# Mutating a nanobody against a VOC family protein

The target is a VOC family protein from a Chloroflexota bacterium: MAEHGQMGHVEIPADDPERAKRFYGELFGWKFQAPEGYEGYHMFRAGPGEVGGAIGRRGEMARQTMVQYVSVDSIDDVAARVSGLGGEVIVPRTEVPGQGWYGVVRDSEGGEIGLWETTDQAQA

The starting binder is a nanobody, numbered sequentially along its chain: QVQLVESGGGLVQPGRSLRLSCAASGYISFNNAVAWYRQAPGKQRELVASIAFLGPTAYADSVKGRFTISRDNGKNTVYLQMNSLKPEDTAVYYCNVFFSDYWGQGTQVTVSS

Predicted starting complex, target first:
Amino acid sequence: MAEHGQMGHVEIPADDPERAKRFYGELFGWKFQAPEGYEGYHMFRAGPGEVGGAIGRRGEMARQTMVQYVSVDSIDDVAARVSGLGGEVIVPRTEVPGQGWYGVVRDSEGGEIGLWETTDQAQA
Amino acid sequence: QVQLVESGGGLVQPGRSLRLSCAASGYISFNNAVAWYRQAPGKQRELVASIAFLGPTAYADSVKGRFTISRDNGKNTVYLQMNSLKPEDTAVYYCNVFFSDYWGQGTQVTVSS
């Protein structure tokens, strides 16, 4: 299981995902994989281990700007503290059926950070 | 490396249902995806459905509306619910994570009257 505070997924928005895949693939050697017949979300690994993310169609499969996702024990606990630290909750804890929960906050500097909660056994 | 084991295949009549299971031997990173593939005799392996922690589920056109991929909360198991099975769904079904070159033995699904 990912630990609370662990980074692991960067979501890169693109107006033209094929153009973006060429850019990152040619510059950094990244390889991409997406389901056959699906054009909107292209996963990649960026080095050894679990570092990676996805290129997604802007405003559809990804946010408007690049978003790093951070694994957390509880999105609700994090969200409760965000405004006191100078941030804002943009997307509250939202279920991804059968997979987990995500959220999006704005940090104290105006950037967006994604939150991912994967532990379901203690939620009931 | 995570190993995945397929199960749940069998011989069924057209129109019936089967549920396949894909059990992971270890942790699957939240920045990855699990997919079901199938390979009929003499054909190339094709993607059937995929599910990611982040991003959409996706389906091949030939199975949309009949198959559903899902993941068990709190377990490292991914399922493929196959409804309204047709003879053309006959194949060995495999699951794998993205970016893995390792393939298991698969599970045989045969749809025949």

All structures and binding effects here come from computation, not measurement.

## 1. Proline 56 to isoleucine

Pro56 lies in the binder's CDR2. The starting design, our baseline, has no reliable pose, so its contacts are unknown. Carrying this mutation, the binder is predicted to attach less firmly. The mutant has no reliable pose either, leaving no structural explanation.

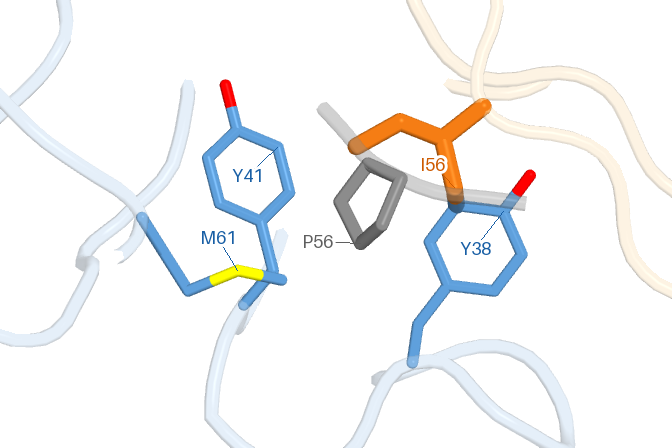
Proline 56 to isoleucine near target Tyr38, Tyr41 and Met61, with the old side chain gray, the new one orange and target residues blue. Only one of the repeated predictions is pictured each time, with dashes for its possible hydrogen bonds; the text goes by what most predictions agree on, which may be fewer bonds.

## 2. Phenylalanine 53 to isoleucine

This mutation trades a CDR2 ring, whose partners are likewise unknown, for a branched aliphatic group. It is predicted to disfavor binding. The pose remains uncertain, so contacts cannot tell us why.

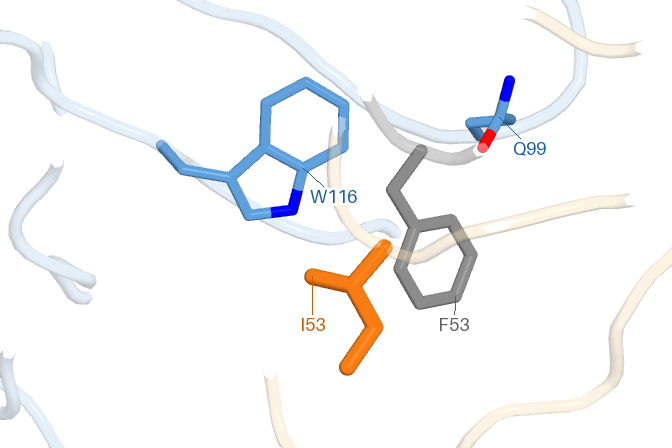
Phenylalanine 53 to isoleucine, with target Gln99 and Trp116.

## 3. Alanine 58 to glycine

Here a methyl group is removed from CDR2, at a position with no assignable contacts. Predicted affinity improves over the baseline. A credible pose emerges, with Gly58 just grazing target Pro35. Glycine may leave room for that target loop, or let the CDR2 backbone adjust. This mutant becomes the baseline.

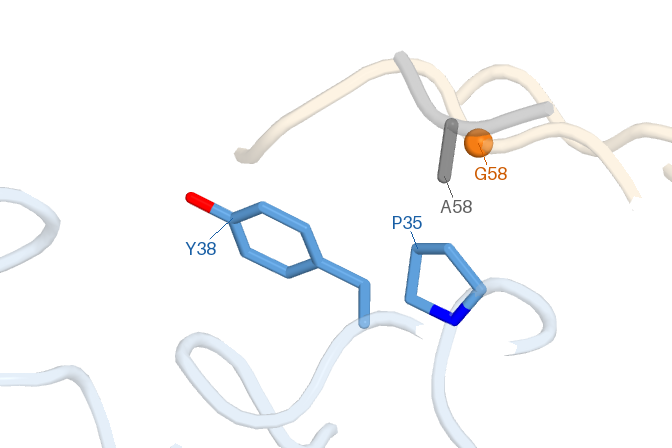
Alanine 58 to glycine, with target Pro35 and Tyr38.

## 4. Glycine 55 to tyrosine

Gly55, in CDR2, hydrogen bonds through its backbone to target Gln99. Of the baseline and the tyrosine mutant, the better predicted binder is the baseline. The mutant cannot be placed with confidence. A large side chain may crowd this close approach or disturb a turn that suits glycine.

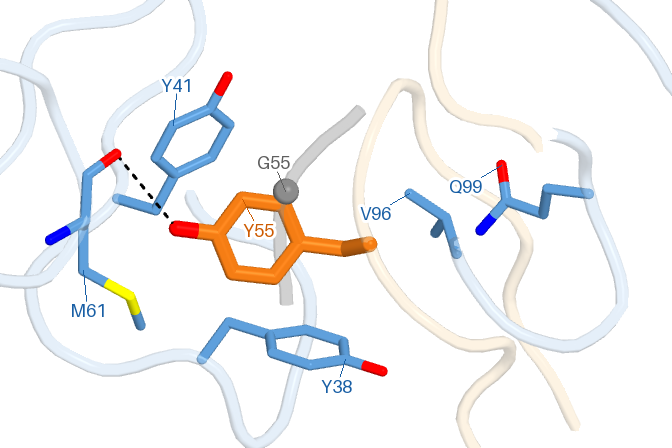
Glycine 55 to tyrosine, with target Tyr38, Tyr41, Met61, Val96 and Gln99.

## 5. Phenylalanine 98 to leucine

In CDR3, Phe98 rests against target Gln33, Ala34 and Met43. With leucine there, the binder is expected to attach far less firmly. No dependable pose remains. Leucine is also hydrophobic, so the ring's size and flat shape probably matter.

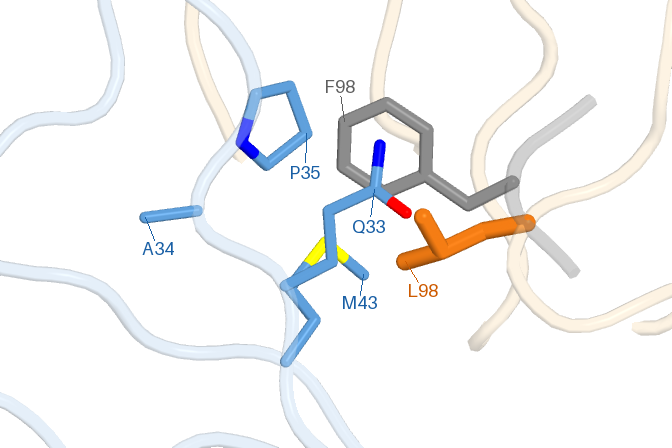
Phenylalanine 98 to leucine, with target Gln33, Ala34, Pro35 and Met43.

## 6. Asparagine 31 to arginine and tyrosine 59 to phenylalanine

Asn31, in CDR1, hydrogen bonds to the backbone of target Gly8 and Glu50 and leans on His9. Tyr59, in CDR2, only brushes target Glu36. Together, the mutations are predicted to disfavor binding strongly, and the pose becomes uncertain. Arginine may be too long to replace asparagine's bonds, but the loss of the tyrosine hydroxyl could also contribute.

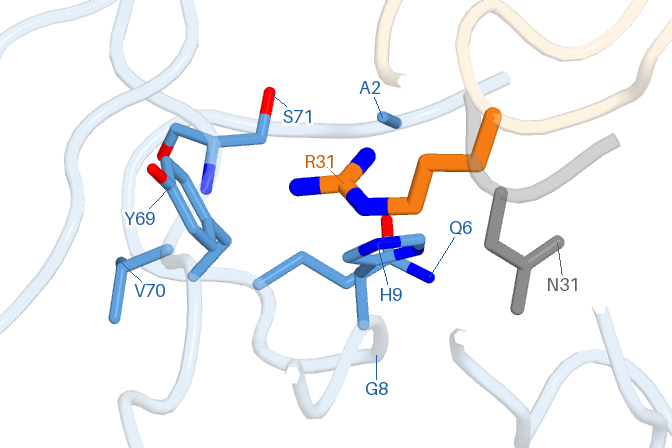
Asparagine 31 to arginine, laid onto the earlier design's pose, with target residues including Gly8, His9 and Tyr69.

## 7. Proline 56 to isoleucine, with Gly58 present

In the current baseline, Pro56 sits against target Tyr38, Tyr41 and Met61. Modelled affinity rises with isoleucine. Ile56 meets the same partners and may fill this hydrophobic patch better. Meanwhile, binder Asn31 switches its hydrogen bonds to target His9 and the Val51 backbone, and binder Ile51 leaves target Gln99.

The same mutation was unfavorable in mutant 1, so its value apparently depends on Gly58. Ile56 joins the baseline.

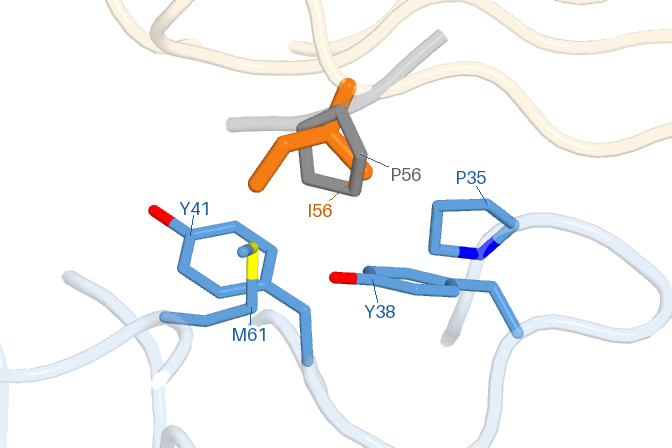
Proline 56 to isoleucine, with target Pro35, Tyr38, Tyr41 and Met61.

## 8. Phenylalanine 30 to tyrosine and asparagine 32 to arginine

Both positions are in CDR1. Phe30 touches target Gly8, His9 and Trp116, while Asn32 touches target Val51. Between the baseline and this double mutant, the prediction favors the mutant.

Tyr30 stays against His9 and Trp116. Arg32 forms a salt bridge with target Glu50 and lies along target Arg45, despite their like charge. Binder Asn31 regains its bonds to the Gly8 and Glu50 backbone, and binder Ala52 reaches target Met43. The salt bridge is a plausible source of the gain, though this comparison cannot separate the mutations. Both are carried forward.

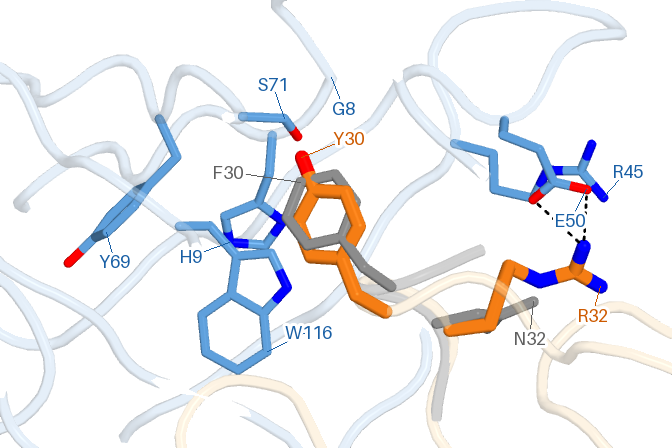
Phenylalanine 30 to tyrosine and asparagine 32 to arginine, with target residues including His9, Arg45, Glu50 and Trp116.

## 9. Serine 29 to leucine

Ser29, in CDR1, nestles against target Glu50. Carrying leucine instead, the binder is predicted to hold the target much less firmly. The mutant has no trustworthy pose. A bulky, nonpolar group may fit poorly beside the glutamate that binder Asn31 and Arg32 also engage.

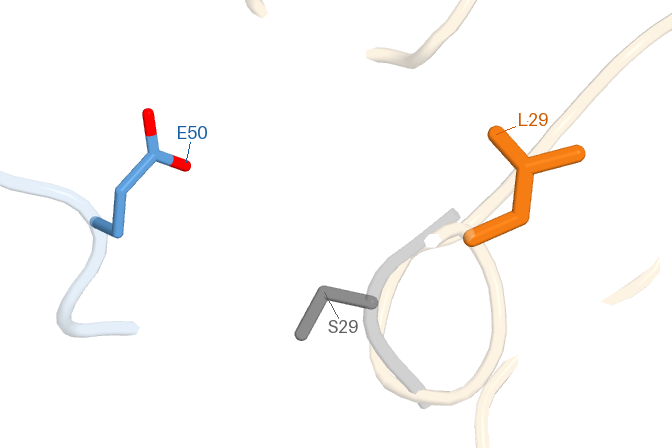
Serine 29 to leucine, with target Glu50.

## 10. Glycine 58 to aspartate

Gly58 makes only glancing contact with target Pro35 and Glu36. Aspartate at this CDR2 position strongly disfavors binding in the model, and no convincing pose is found. Its charge may repel Glu36. Since alanine also fared worse than glycine, there may simply be little room for a side chain.

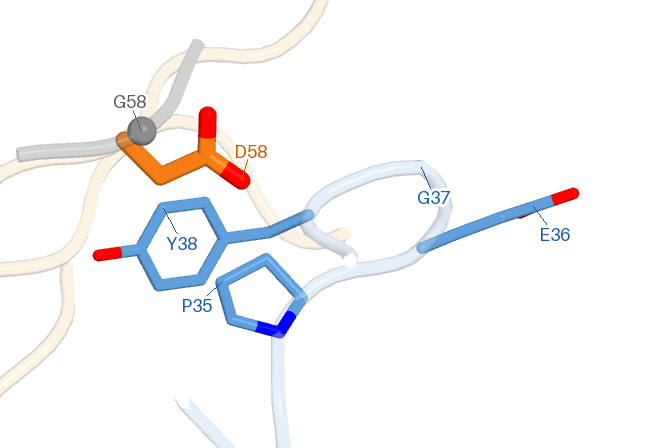
Glycine 58 to aspartate, with target Pro35, Glu36, Gly37 and Tyr38.

## 11. Tyrosine 59 to lysine and phenylalanine 98 to glycine

In this baseline, Tyr59 of CDR2 shares a backbone-to-backbone hydrogen bond with target Glu36. Phe98 of CDR3 covers target Gln33, Ala34 and Met43. Predicted affinity declines with the two mutations.

Lys59 loses the bond and merely skims target Tyr38, while Gly98 scarcely reaches Gln33. Binder Ile28 gains a backbone hydrogen bond to target Gln121, which apparently does not compensate. Either mutation could account for the decline.

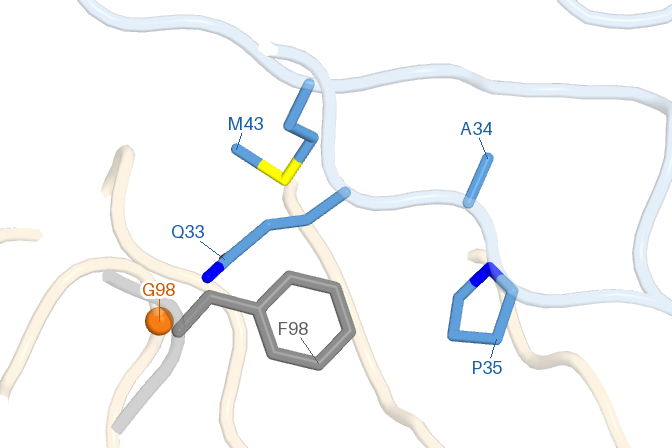
Phenylalanine 98 to glycine, with target Gln33, Ala34, Pro35 and Met43.

## 12. Phenylalanine 53 to arginine

Phe53 of CDR2 now lies against His9, Tyr69 and Trp116 on the target's strands. Of the baseline and the arginine mutant, the baseline is by far the better predicted binder. The mutant has no settled pose. This cluster of rings probably prefers a neutral aromatic partner, which would also fit the result with isoleucine in mutant 2.

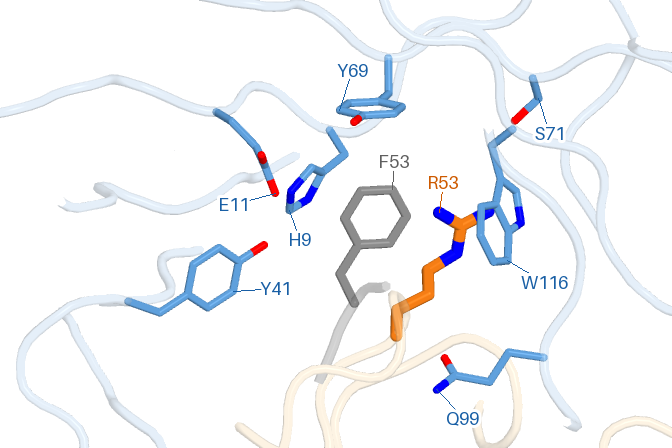
Phenylalanine 53 to arginine, laid onto the earlier design's pose, with target residues including His9, Tyr69 and Trp116.

## 13. Asparagine 31 to lysine

Binder Asn31 bonds to the backbone of target Gly8 and Glu50 and contacts His9. With lysine, the binder is expected to attach less firmly.

Lys31 touches the same residues and keeps the Glu50 bond, but loses the bond to Gly8. Binder Tyr30 also leaves His9, and binder Ala52 leaves target Met43. A short amide seems to fit here better than a long cation, consistent with the arginine in mutant 6.

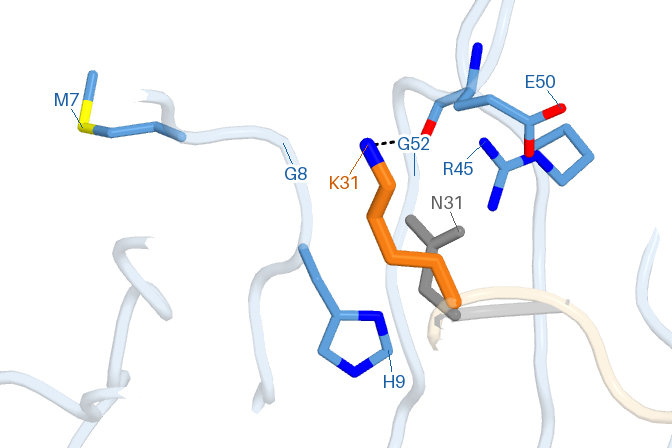
Asparagine 31 to lysine, with target residues including Gly8, His9 and Glu50.

## 14. Glycine 55 to histidine and phenylalanine 99 to asparagine

Gly55 of CDR2 lightly touches target Val96 and Gln99. Binder Phe99, in CDR3, spreads across target Phe32, Gln33, Met43, Phe44 and Arg45, and its backbone hydrogen bonds to Gln33. The pair of mutations is predicted to disfavor binding strongly.

The pose shifts. His55 presses against target Val96, Pro97 and Gln99, while Asn99 retains only Arg45. Binder Tyr30 and Asn31 both come away from target His9. Losing the broad ring contact and adding bulk at position 55 may both contribute.

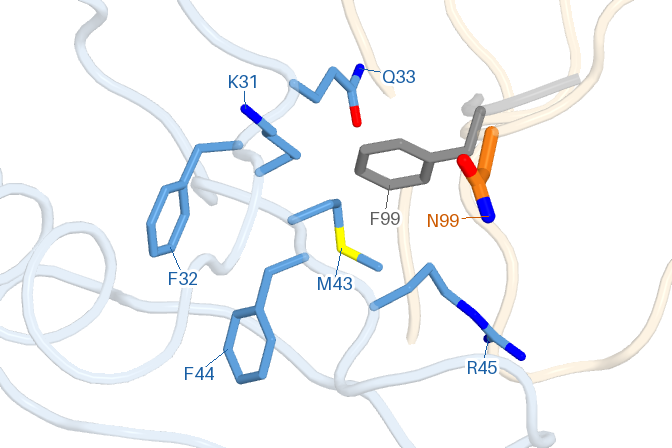
Phenylalanine 99 to asparagine, with target residues including Phe32, Gln33, Met43 and Arg45.

## 15. Tyrosine 30 to isoleucine

Tyr30, in CDR1, rests on target His9 and Trp116. Computed affinity falls below the baseline with isoleucine. Ile30 keeps both partners, so its own contacts do not explain the decline. However, binder Arg32 leaves target Arg45, and binder Ala33 and Ala52 leave target Met43. A ring here may help seat the neighboring residues.

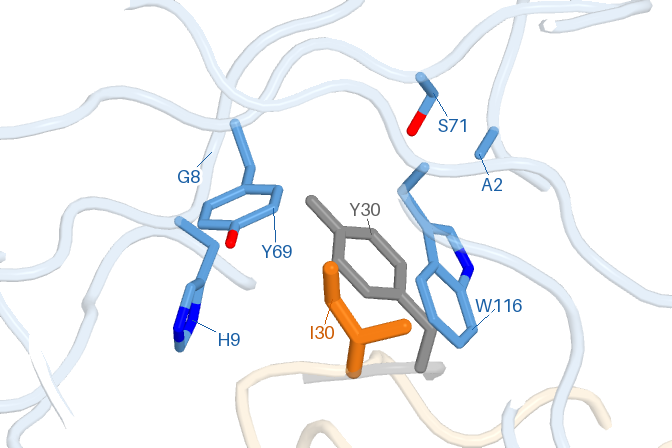
Tyrosine 30 to isoleucine, with target residues including His9, Tyr69 and Trp116.

## 16. Alanine 33 to glutamate

Ala33, in CDR1, contacts target Met43. Between the baseline and the glutamate mutant, the model prefers the baseline.

Glu33 still touches Met43, but puts a charge against a nonpolar side chain, which is probably costly. Binder Ser50 gains a hydrogen bond to target Tyr38, while binder Ser29 and Arg32 lose contact with target Glu50 and Arg45, respectively.

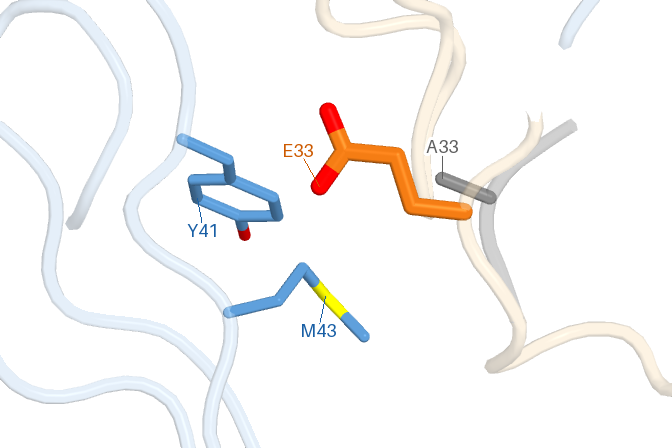
Alanine 33 to glutamate, with target Tyr41 and Met43.

## 17. Arginine 32 to alanine

Binder Arg32 pairs with target Glu50 and lies beside target Arg45. Carrying alanine, the binder is predicted to attach less firmly.

Ala32 makes no lasting contact with the target. Binder Asn31 loses its bonds to the Gly8 and Glu50 backbone, although binder Tyr30 and Phe99 gain new hydrogen bonds. This mutant tests arginine alone, and suggests that the salt bridge and its support of CDR1 outweigh any repulsion from Arg45.

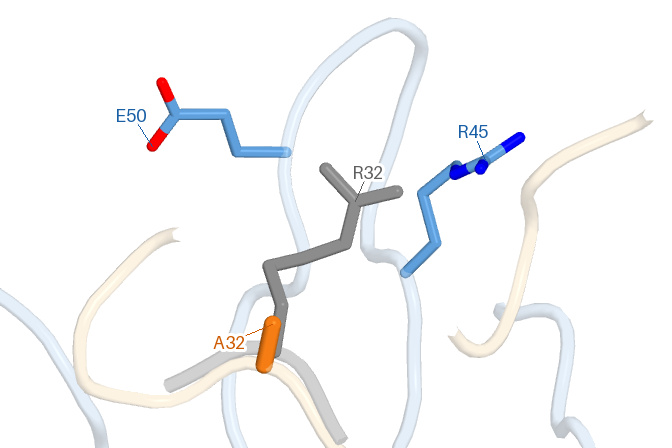
Arginine 32 to alanine, with target Arg45 and Glu50.

## 18. Phenylalanine 98 to leucine, on the current baseline

Binder Phe98 still covers target Gln33, Ala34 and Met43, but the baseline has gained Tyr30, Arg32 and Ile56 since mutant 5. Leucine here is predicted to disfavor binding.

This time a pose survives, with Leu98 touching Gln33 and Met43 but missing Ala34. Binder Tyr30 and Asn31 slip off target His9, and binder Glu46 comes near the like charge of target Glu36. The ring again appears to fill this site better.

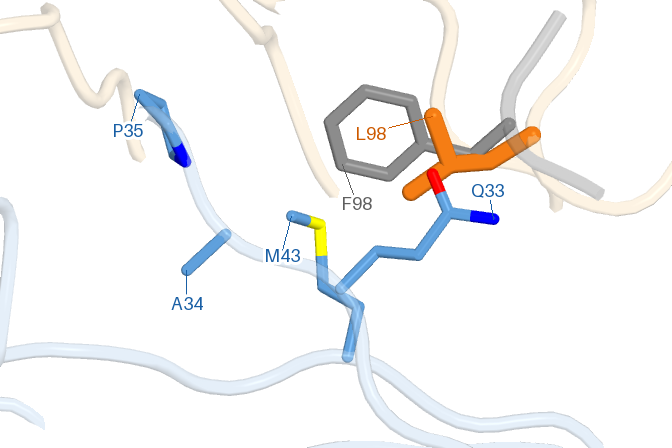
Phenylalanine 98 to leucine, with target Gln33, Ala34, Pro35 and Met43.

## 19. Phenylalanine 99 to serine

Binder Phe99 spans target Phe32, Gln33, Met43, Phe44 and Arg45, with a backbone bond to Gln33. Predicted affinity declines from the baseline with serine.

Ser99 reaches only Arg45, and the backbone bond is lost. Binder Tyr30 gains a hydrogen bond to target Ser71 but, along with binder Asn31, leaves His9. As with asparagine in mutant 14, a small polar group seems unable to replace the ring.

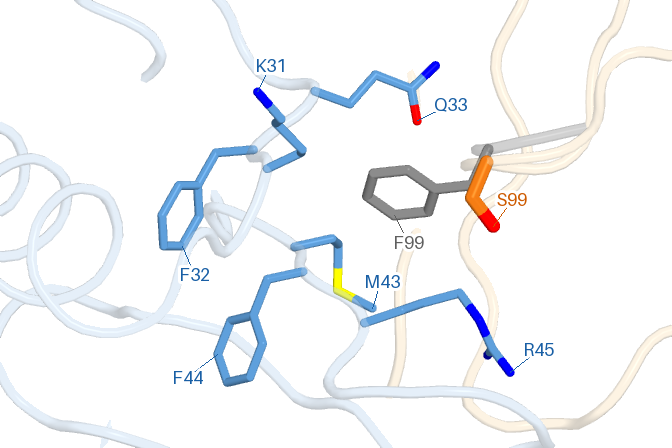
Phenylalanine 99 to serine, with target residues including Phe32, Gln33, Met43 and Arg45.

## The best design

Mutant 8 is the best overall. It carries phenylalanine 30 to tyrosine, asparagine 32 to arginine, proline 56 to isoleucine and alanine 58 to glycine. It is predicted to bind far better than the starting design, although its modelled interface is only moderately certain.

Its sequence is: QVQLVESGGGLVQPGRSLRLSCAASGYISYNRAVAWYRQAPGKQRELVASIAFLGITGYADSVKGRFTISRDNGKNTVYLQMNSLKPEDTAVYYCNVFFSDYWGQGTQVTVSS

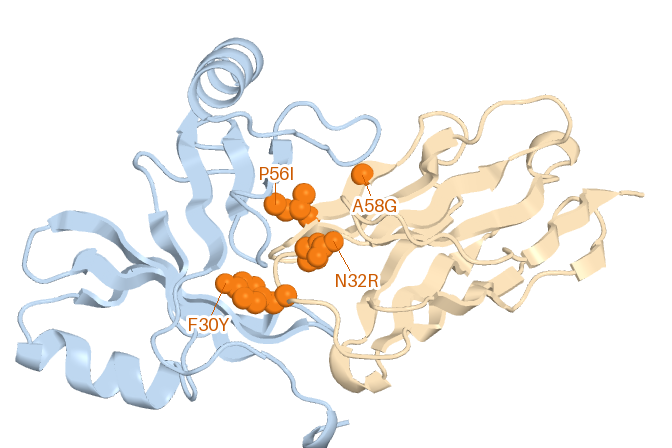
The whole final complex, with the target pale blue, the binder pale orange and the side chains that differ from the start shown as orange spheres.

## What this target wants from a binder

The predictions favor aromatic side chains at two sites. Binder positions 30 and 53 meet the target surface around His9 and Trp116, and positions 98 and 99 cover the region around target Gln33 and Met43. Aliphatic replacements at 30, 53 and 98 fare worse, as do arginine at 53 and serine at 99.

Around target Glu50, the predictions favor a small serine at binder position 29, asparagine at 31 to bond with the target backbone, and arginine at 32 for the salt bridge. Position 33 does better with alanine than with glutamate beside target Met43.

In CDR2, they favor glycine at 55 and 58. With Gly58 in place, isoleucine at 56 suits the patch formed by target Tyr38, Tyr41 and Met61. The changes to avoid are added bulk at 29, 55 or 58, a long cation at 31, an acid at 33 or 58, and the loss of any of the key rings.